Scientist: The target is the large ribosomal subunit protein mL53 from Zoopagales, or possibly one domain of it: MTSIVRHLTQVTATIPSMHRGNKSCRVFLARIMTDEALRSNPTCKFQVNLVDDIQQASQLHVVFRDGLKMDLATASMKPEEILEAVGKHARKLQDKADAMG

The starting binder is a nanobody, numbered sequentially along its chain: QVQLVESGGGLVQPGGSLRLSCVDSRSISDFYMRNWYRQAPGKERELVAALFLKFLKVYADSVKGRFTISRDNAKNTVYLQMRDLKPEDTAVYYCNLLDLLTEEDDPWGQGTQVTVSS

The predicted pose of the binder on its target:
């Protein structure tokens, strides 16, 4: 299932430049940004913002094709939890698309 | 014995250019984030440039437009091309590899000194 990116229009990760202990946002990006996924939706925009504030928690902003905006504070989330949160809505959109066939 | 080796630093005048290299004798997959950090005297280490996977490049605002990160997979080398160098770029520059799948930190390398002065 590399289809999560198919349902997205934007992924913006905000990552503290000095905070190396929080990797979940980076792992999430690595898992969804496959060559196949990027080819399937070349219009999806990926952006990473570096911030100097080491007390600022990692943030993930996701916009779906239906306009839904999801903001996740990822500092306390495991990569699997991020995948589940984003994947749940992506699956809903896929199911809707399949039913309209 | 595998370790990161930074090189390419030196003394340069303002406006000058340097290309830093980071060599790792390991064969490194695309699932590594490849980073350049720097640490100036009296300051904390800061991320300067990063290469996500094979194409997504990220830069600190202070170097955007002047620095370019790249890699040569055949040589297992990551580069930092620095142009229009300024005195505030004076620092020890470190490369670092982060395995995006295992969440393991790599140890810091020795670093390479860059000094920009007239």
């Amino acid at each position: 299932m590399t289809s999560i990116v198919r349902h997205l229009t934007q992924v913006t990760a905000t990552i503290p430049s000095m905070h190396r202990g929080n990797k979940s946002c980076r792992v999430f990006l690595a898992r969804i940004m496959t060559d196949e996924a990027l080819r399937s939706n070349p219009t999806c925009k990926f952006q990473v913002n570096l911030v100097d504030d080491i007390q600022q928690a990692s943030q993930l902003h996701v916009v779906f094709r239906d306009g839904l905006k999801m903001d996740l504070a990822t500092a306390s989330m495991k990569p699997e939890e991020i995948l589940e949160a984003v994947g749940k809505h992506a699956r809903k959109l896929q199911d809707k698309a399949d039913a309209m066939g | 014995q595998v370790q990161l080796v930074e090189s390419g630093g030196g003394l340069v005048q303002p406006g000058g250019s340097l290309r830093l290299s980071c060599v790792d004798s390991r064969s490194i997959s695309d699932f590594y984030m490849r980073n350049w950090y720097r640490q100036a005297p009296g300051k904390e280490r800061e991320l300067v440039a990063a290469l996500f996977l094979k194409f997504l490049k990220v830069y600190a605002d202070s170097v955007k437009g002047r620095f370019t990160i790249s890699r040569d997979n055949a040589k297992n080398t990551v580069y930092l091309q620095m142009r229009d160098l300024k005195p505030e770029d004076t620092a020890v520059y470190y490369c670092n590899l982060l395995d995006l799948l295992t969440e393991e930190d790599d140890p810091w390398g020795q670093g390479t000194q860059v000094t920009v002065s007239s």

How does it sit?

Colleague: All structures and binding outcomes here come from computation, and none from measurement. The nanobody covers a helix and a neighboring strand. Its CDR1 Met33 rests against the target's Arg26, while CDR3 lies along the same helix, with Asp105 forming a salt bridge to the target's Lys23. CDR2 reaches the target's Leu29, Met33 and Leu38 and pairs Lys54 with the target's Asp35. Binder Leu47 and Val58 meet the target's strand at Leu50.

Scientist: What does Ala50Phe do, in CDR2?

Colleague: It is predicted to bind more tightly and becomes the baseline. Alanine makes no lasting contact, whereas the ring reaches the target's Arg26 and Leu50, and binder Asn35 gains a hydrogen bond to Arg26. Phenylalanine probably fills a gap between helix and strand, where leucine and the arginine's carbon chain offer nonpolar surface.

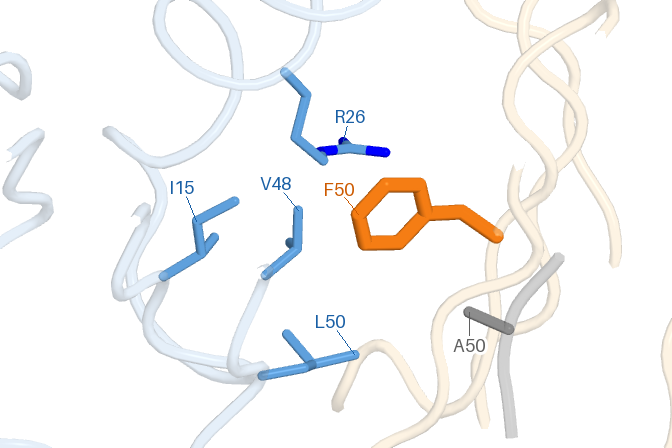
Ala50Phe is shown with the old side chain gray, the new one orange, and target Ile15, Arg26, Val48 and Leu50 blue. These views use one predicted model apiece and draw its polar contacts as dashes; the text counts only contacts that most of the models share.

Scientist: And Leu98Tyr, in CDR3?

Colleague: That ranks worse, so leucine stays. The residue trades contact with the target's Lys23 for Val27, and binder Ala60 and Glu103 lose their contacts with the target's Leu50 and Pro79. The larger ring may shift how the nanobody sits.

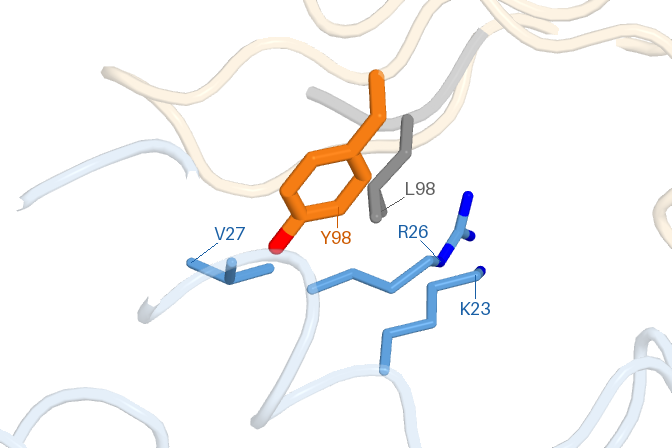
Leu98Tyr is shown near target Lys23, Arg26 and Val27.

Scientist: How about Leu100Glu with Glu103His, both in CDR3?

Colleague: The ranking is about the same, and neither is kept. Leu100 lies against the target's Val27 and Ala30 and makes a backbone hydrogen bond to Arg31, but glutamate only grazes them. His103 keeps a backbone hydrogen bond to the target's Lys23 and removes a negative charge near its Glu80. A loss and a gain may cancel.

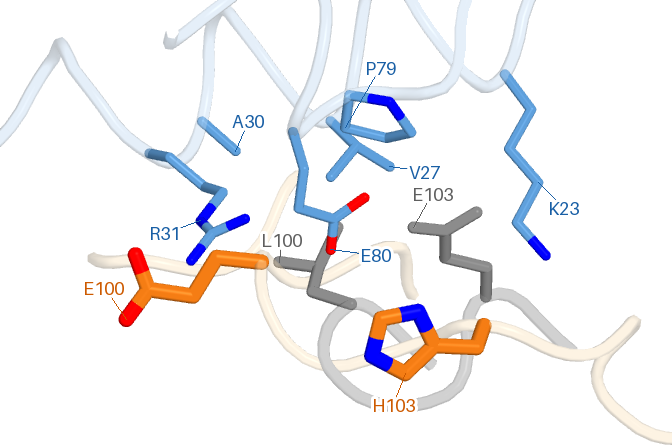
Leu100Glu and Glu103His are shown with target Lys23, Val27, Ala30, Arg31, Pro79 and Glu80.

Scientist: What about Asn35Tyr in CDR1, together with Glu103Tyr?

Colleague: Predicted binding is far weaker, and the baseline stands. Tyr103 gains hydrogen bonds to the target's Arg31 and Glu80. However, Tyr35 replaces asparagine's hydrogen bond to the target's Arg26 with simple contact, and binder Phe50 loses that arginine. Crowding around Arg26 is plausible, though either substitution could be responsible.

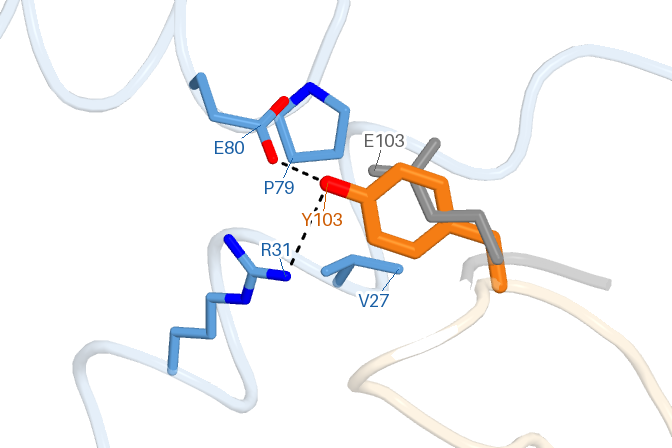
Glu103Tyr is shown among target Val27, Arg31, Pro79 and Glu80.

Scientist: How does Met33Glu with Asp105Glu fare?

Colleague: The pair ranks worse and is dropped. Glu33 keeps methionine's contact with the target's Arg26 and adds a salt bridge, while Glu105 loses aspartate's bridge to the target's Lys23. The cost could come from that loss or from putting a charge where a nonpolar side chain sits.

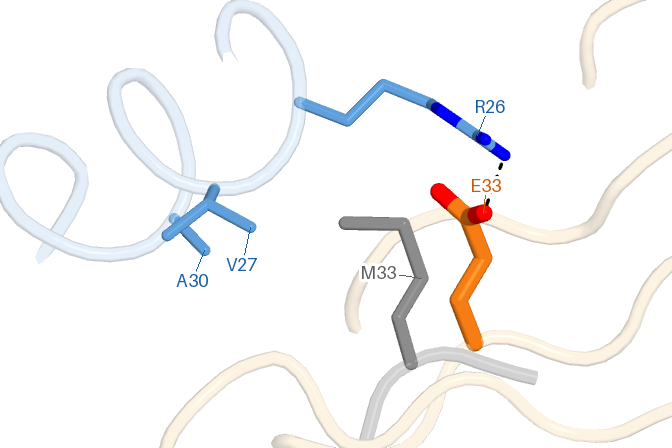
Met33Glu is shown beside target Arg26, Val27 and Ala30.

Scientist: And Leu98Asp alone?

Colleague: It is predicted to bind more weakly, so Leu98 remains. Aspartate turns leucine's contact with the target's Lys23 into salt bridges with both Lys23 and Arg26. But binder Asn35 and Phe50 both lose Arg26. The charge may draw the arginine away from those partners, and a partly buried carboxylate also has to give up water.

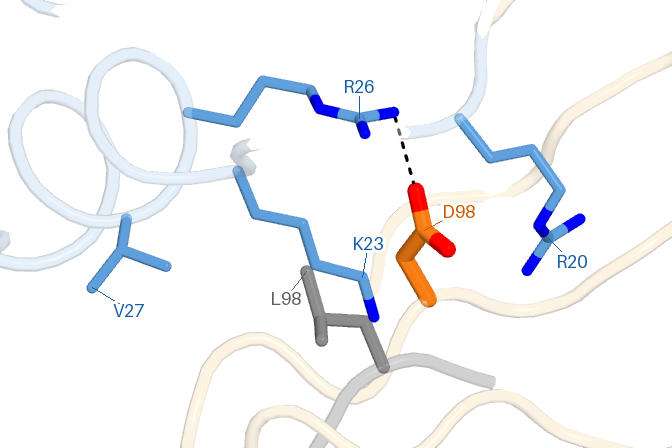
Leu98Asp is shown with target Arg20, Lys23, Arg26 and Val27.

Scientist: What happens with Tyr59Val in CDR2, plus Glu103Ser?

Colleague: This variant ranks better, and both substitutions enter the baseline. Position 59 only brushes the target's Leu50 with either residue. Ser103 gives up glutamate's backbone hydrogen bond to the target's Lys23 and most of its contact with Pro79, but removes the repulsion with Glu80. Binder Leu98 also gains the target's Val27. Charge relief may help, though the histidine variant removes that charge too without a net gain, so the credit is uncertain.

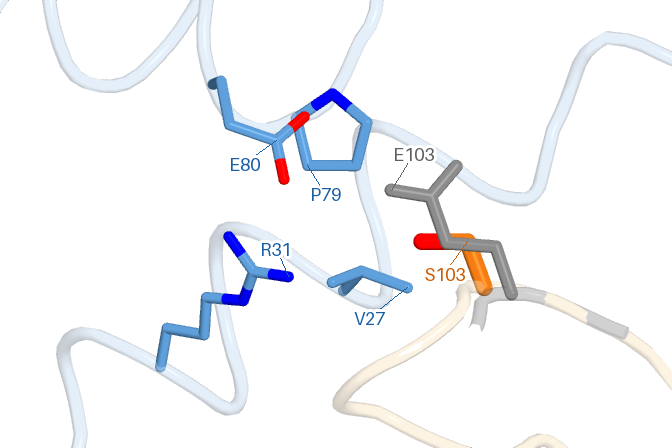
Glu103Ser is shown near target Val27, Arg31, Pro79 and Glu80.

Scientist: What of Met33Ile, with Leu53Gly in CDR2?

Colleague: Predicted binding is tighter, making this the new baseline. Where methionine touches only the target's Arg26, isoleucine also reaches Val27 and Ala30. Position 53 has no lasting contact in the previous baseline or as glycine. The branched side chain seems to suit this nonpolar stretch of helix, although glycine could contribute by changing the loop's shape.

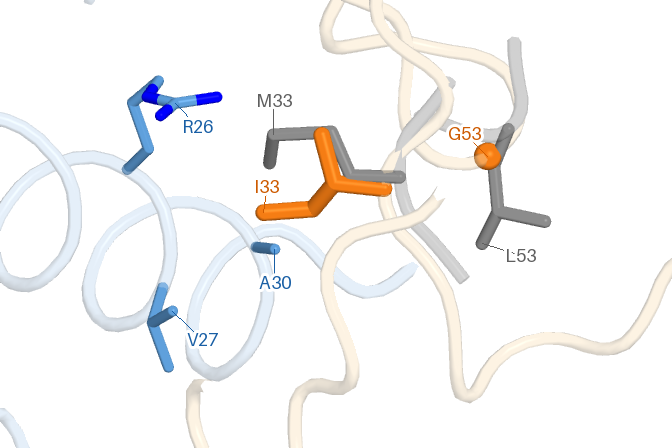
Met33Ile and Leu53Gly are shown with target Arg26, Val27 and Ala30.

Scientist: And Ile33Thr with Phe52Leu, the latter in CDR2?

Colleague: Together they rank worse and are discarded. Threonine, smaller and more polar, loses the target's Val27 and only skims Arg26 and Ala30. Leu52 extends phenylalanine's contact with Ala30 to the target's Leu29 and Met33, but binder Leu56 loses Leu29 and Ala30. Thinner nonpolar cover at position 33 is a likely cause, though it isn't isolated.

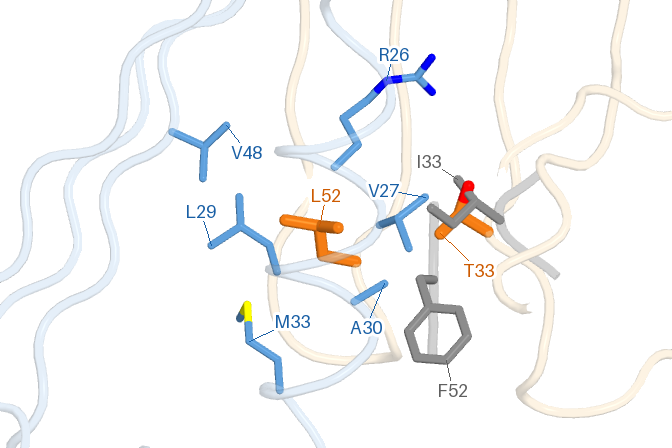
Ile33Thr and Phe52Leu are shown with target Arg26, Val27, Leu29, Ala30, Met33 and Val48.

Scientist: How does Phe50Gly with Phe55Tyr, both in CDR2, compare?

Colleague: It is predicted to bind far more weakly, so both phenylalanines stay. Gly50 gives up the ring's contacts with the target's Ile15, Arg26 and Leu50. Tyr55 keeps the target's Asp35 and Leu38, adds Met33 and Thr34, and hydrogen bonds to Asp35. The emptied space at position 50 is the more natural suspect.

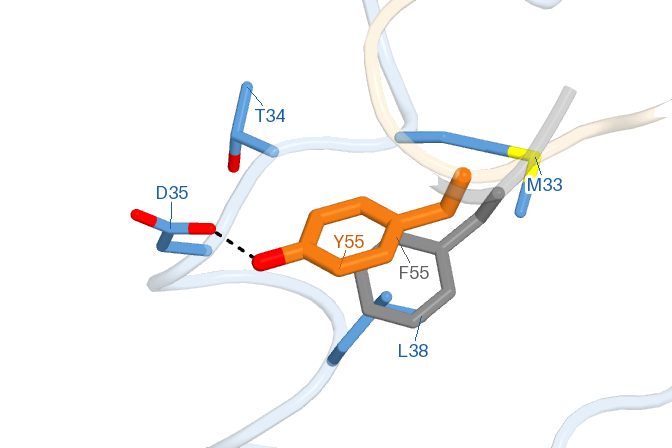
Phe55Tyr is shown beside target Met33, Thr34, Asp35 and Leu38.

Scientist: What does Phe52Asn with Leu98Glu give?

Colleague: A worse ranking, and no change of baseline. Asn52 still touches the target's Ala30. Glu98 keeps the target's Lys23, loses Val27 and forms a salt bridge with Arg26, while framework Tyr37 loses its hydrogen bond to that arginine. This resembles the aspartate result, though the polar residue at position 52 may also cost something.

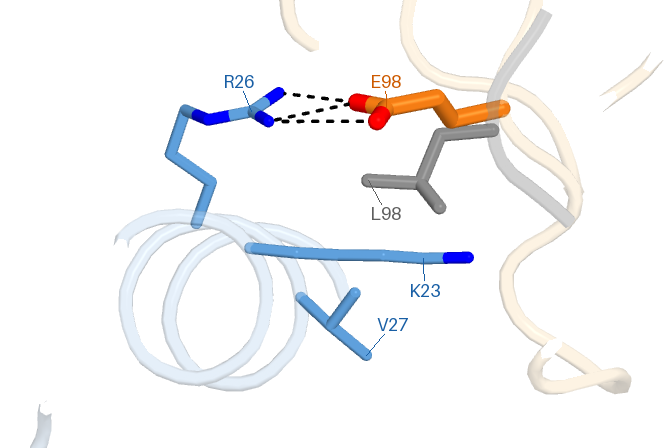
Leu98Glu is shown with target Lys23, Arg26 and Val27.

Scientist: And Phe52Ile with Leu98Ile?

Colleague: The ranking hardly moves, and the pair isn't adopted. Ile52 adds the target's Leu29 to Ala30, while Ile98 keeps Lys23 and loses Val27. Both positions seem to tolerate this exchange, perhaps because they stay nonpolar.

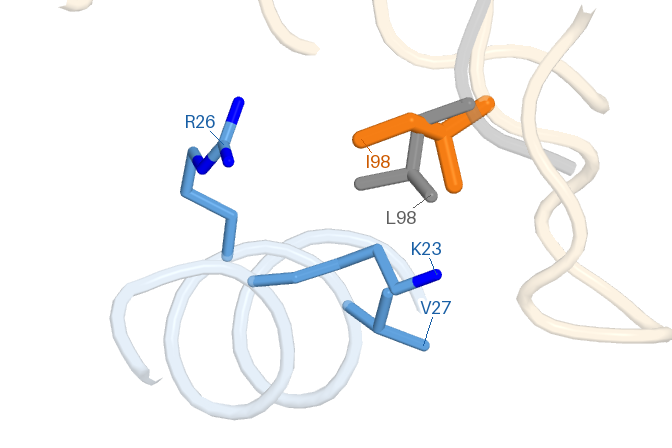
Leu98Ile is shown with target Lys23, Arg26 and Val27.

Scientist: What about Ser103Ala?

Colleague: Predicted binding is essentially unchanged, so serine stays. Alanine settles against the target's Pro79, which serine only brushes. The hydroxyl apparently contributes little.

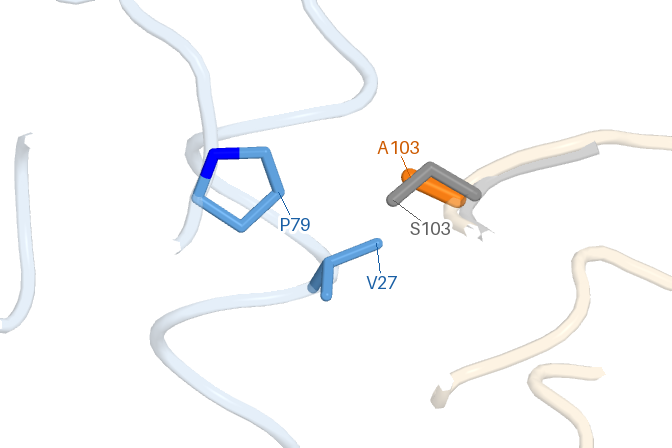
Ser103Ala is shown near target Val27 and Pro79.

Scientist: How about Leu100Val with Asp105Glu?

Colleague: It ranks level with the baseline, which stays. Valine loses the target's Val27 but keeps Ala30 and the backbone hydrogen bond to Arg31. Glu105 touches the target's Lys23 without a salt bridge. That loss is tolerated here, which points toward Met33Glu as the cost in the earlier pair.

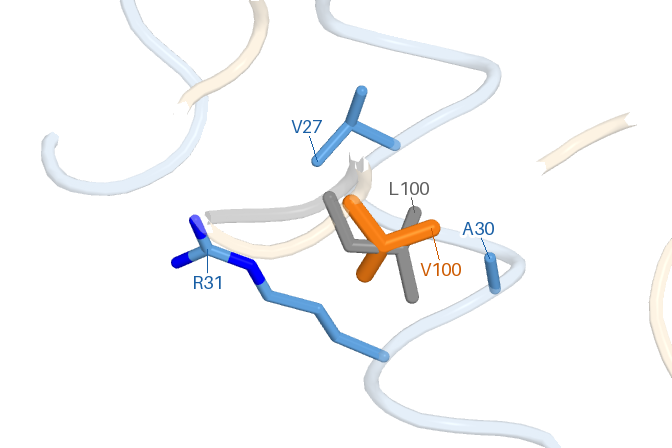
Leu100Val is shown beside target Val27, Ala30 and Arg31.

Scientist: And Leu101Arg, in CDR3?

Colleague: It ranks about the same and isn't carried forward. Both side chains only graze the target's Arg31, so the added positive charge can probably stay out in water.

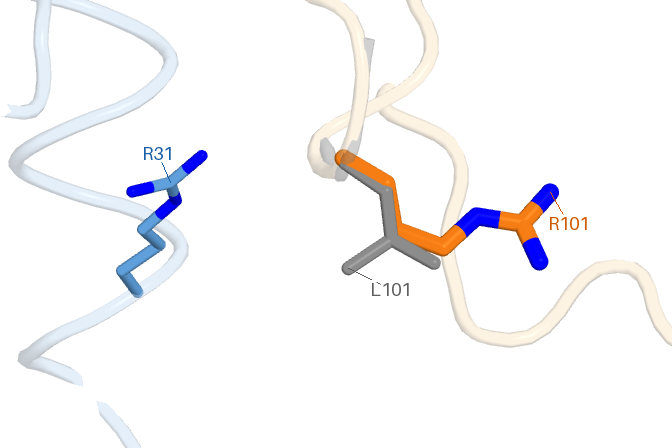
Leu101Arg is shown near target Arg31.

Scientist: What does Ser103Leu with Asp105Gly do?

Colleague: Predicted binding is again similar, and the baseline holds. Leu103 makes firmer contact than serine with the target's Val27 and Pro79, plus a backbone hydrogen bond to Lys23. Gly105 loses the salt bridge to Lys23 altogether. Either the effects offset each other or neither matters much.

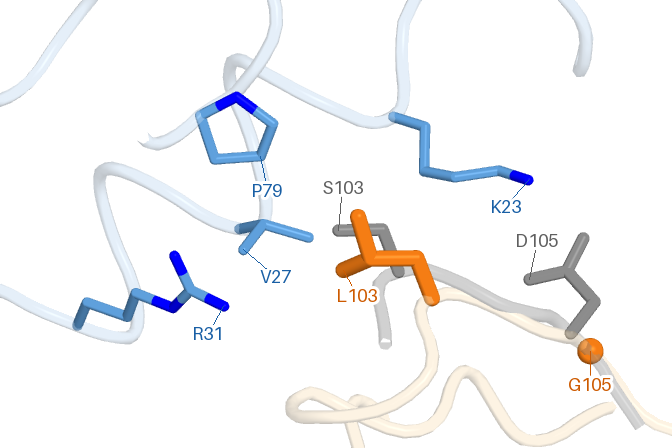
Ser103Leu and Asp105Gly are shown with target Lys23, Val27, Arg31 and Pro79.

Scientist: And Phe50Ala?

Colleague: That ranks far worse, so phenylalanine is retained. Alanine reaches none of the ring's partners, the target's Ile15, Arg26 and Leu50. Binder Ile33 and Leu56 also lose the target's Val27 and Leu29, respectively. This isolates position 50 and suggests that the ring supports its neighbors' fit as well.

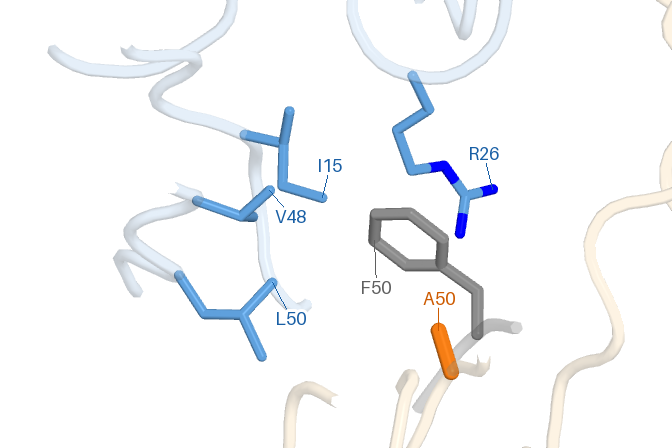
Phe50Ala is shown with target Ile15, Arg26, Val48 and Leu50.

Scientist: What about Tyr32Val, in CDR1?

Colleague: The ranking shows no real change, and tyrosine stays. Neither residue makes lasting contact with the target, which probably explains the indifference.

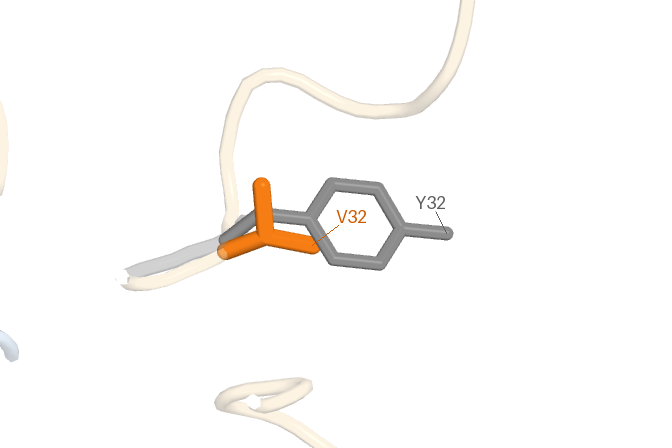
Tyr32Val is shown with no target residue close enough to be drawn.

Scientist: Which design comes out best overall?

Colleague: The one carrying Met33Ile, Ala50Phe, Leu53Gly, Tyr59Val and Glu103Ser. It ranks far better than the start, and its interface is predicted with confidence. Its sequence is: QVQLVESGGGLVQPGGSLRLSCVDSRSISDFYIRNWYRQAPGKERELVAFLFGKFLKVVADSVKGRFTISRDNAKNTVYLQMRDLKPEDTAVYYCNLLDLLTSEDDPWGQGTQVTVSS

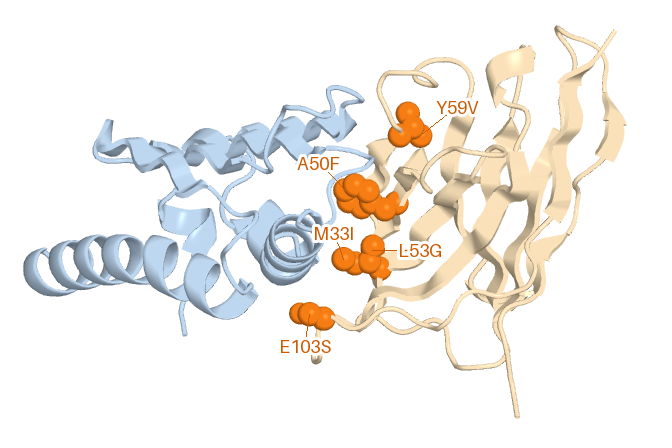
The final complex is shown with the target pale blue, the binder pale orange and side chains that differ from the start as orange spheres.

Scientist: So what does this target want from a binder?

Colleague: The predictions favor nonpolar cover of the helix and adjacent strand. The clearest need is a large hydrophobic side chain at binder position 50, where phenylalanine spans the target's Ile15, Arg26 and Leu50. They also favor isoleucine at 33, with less certainty, and a medium aliphatic residue at 98, both against the helix around the target's Val27. In the final model, binder Asn35 and Tyr37 hydrogen bond to the target's Arg26, while Phe52, Phe55 and Leu56 extend the nonpolar cover. Positions 32, 101 and 105 appear permissive, and 103 accepts several uncharged residues.

The predictions argue against shrinking position 50, against tyrosine or an acid at 98, and, more tentatively, against polar residues at 33 or tyrosine at 35. Every variant that adds a salt bridge to the target's Arg26 ranks worse, so that arginine seems best met with nonpolar surface and neutral hydrogen bonds.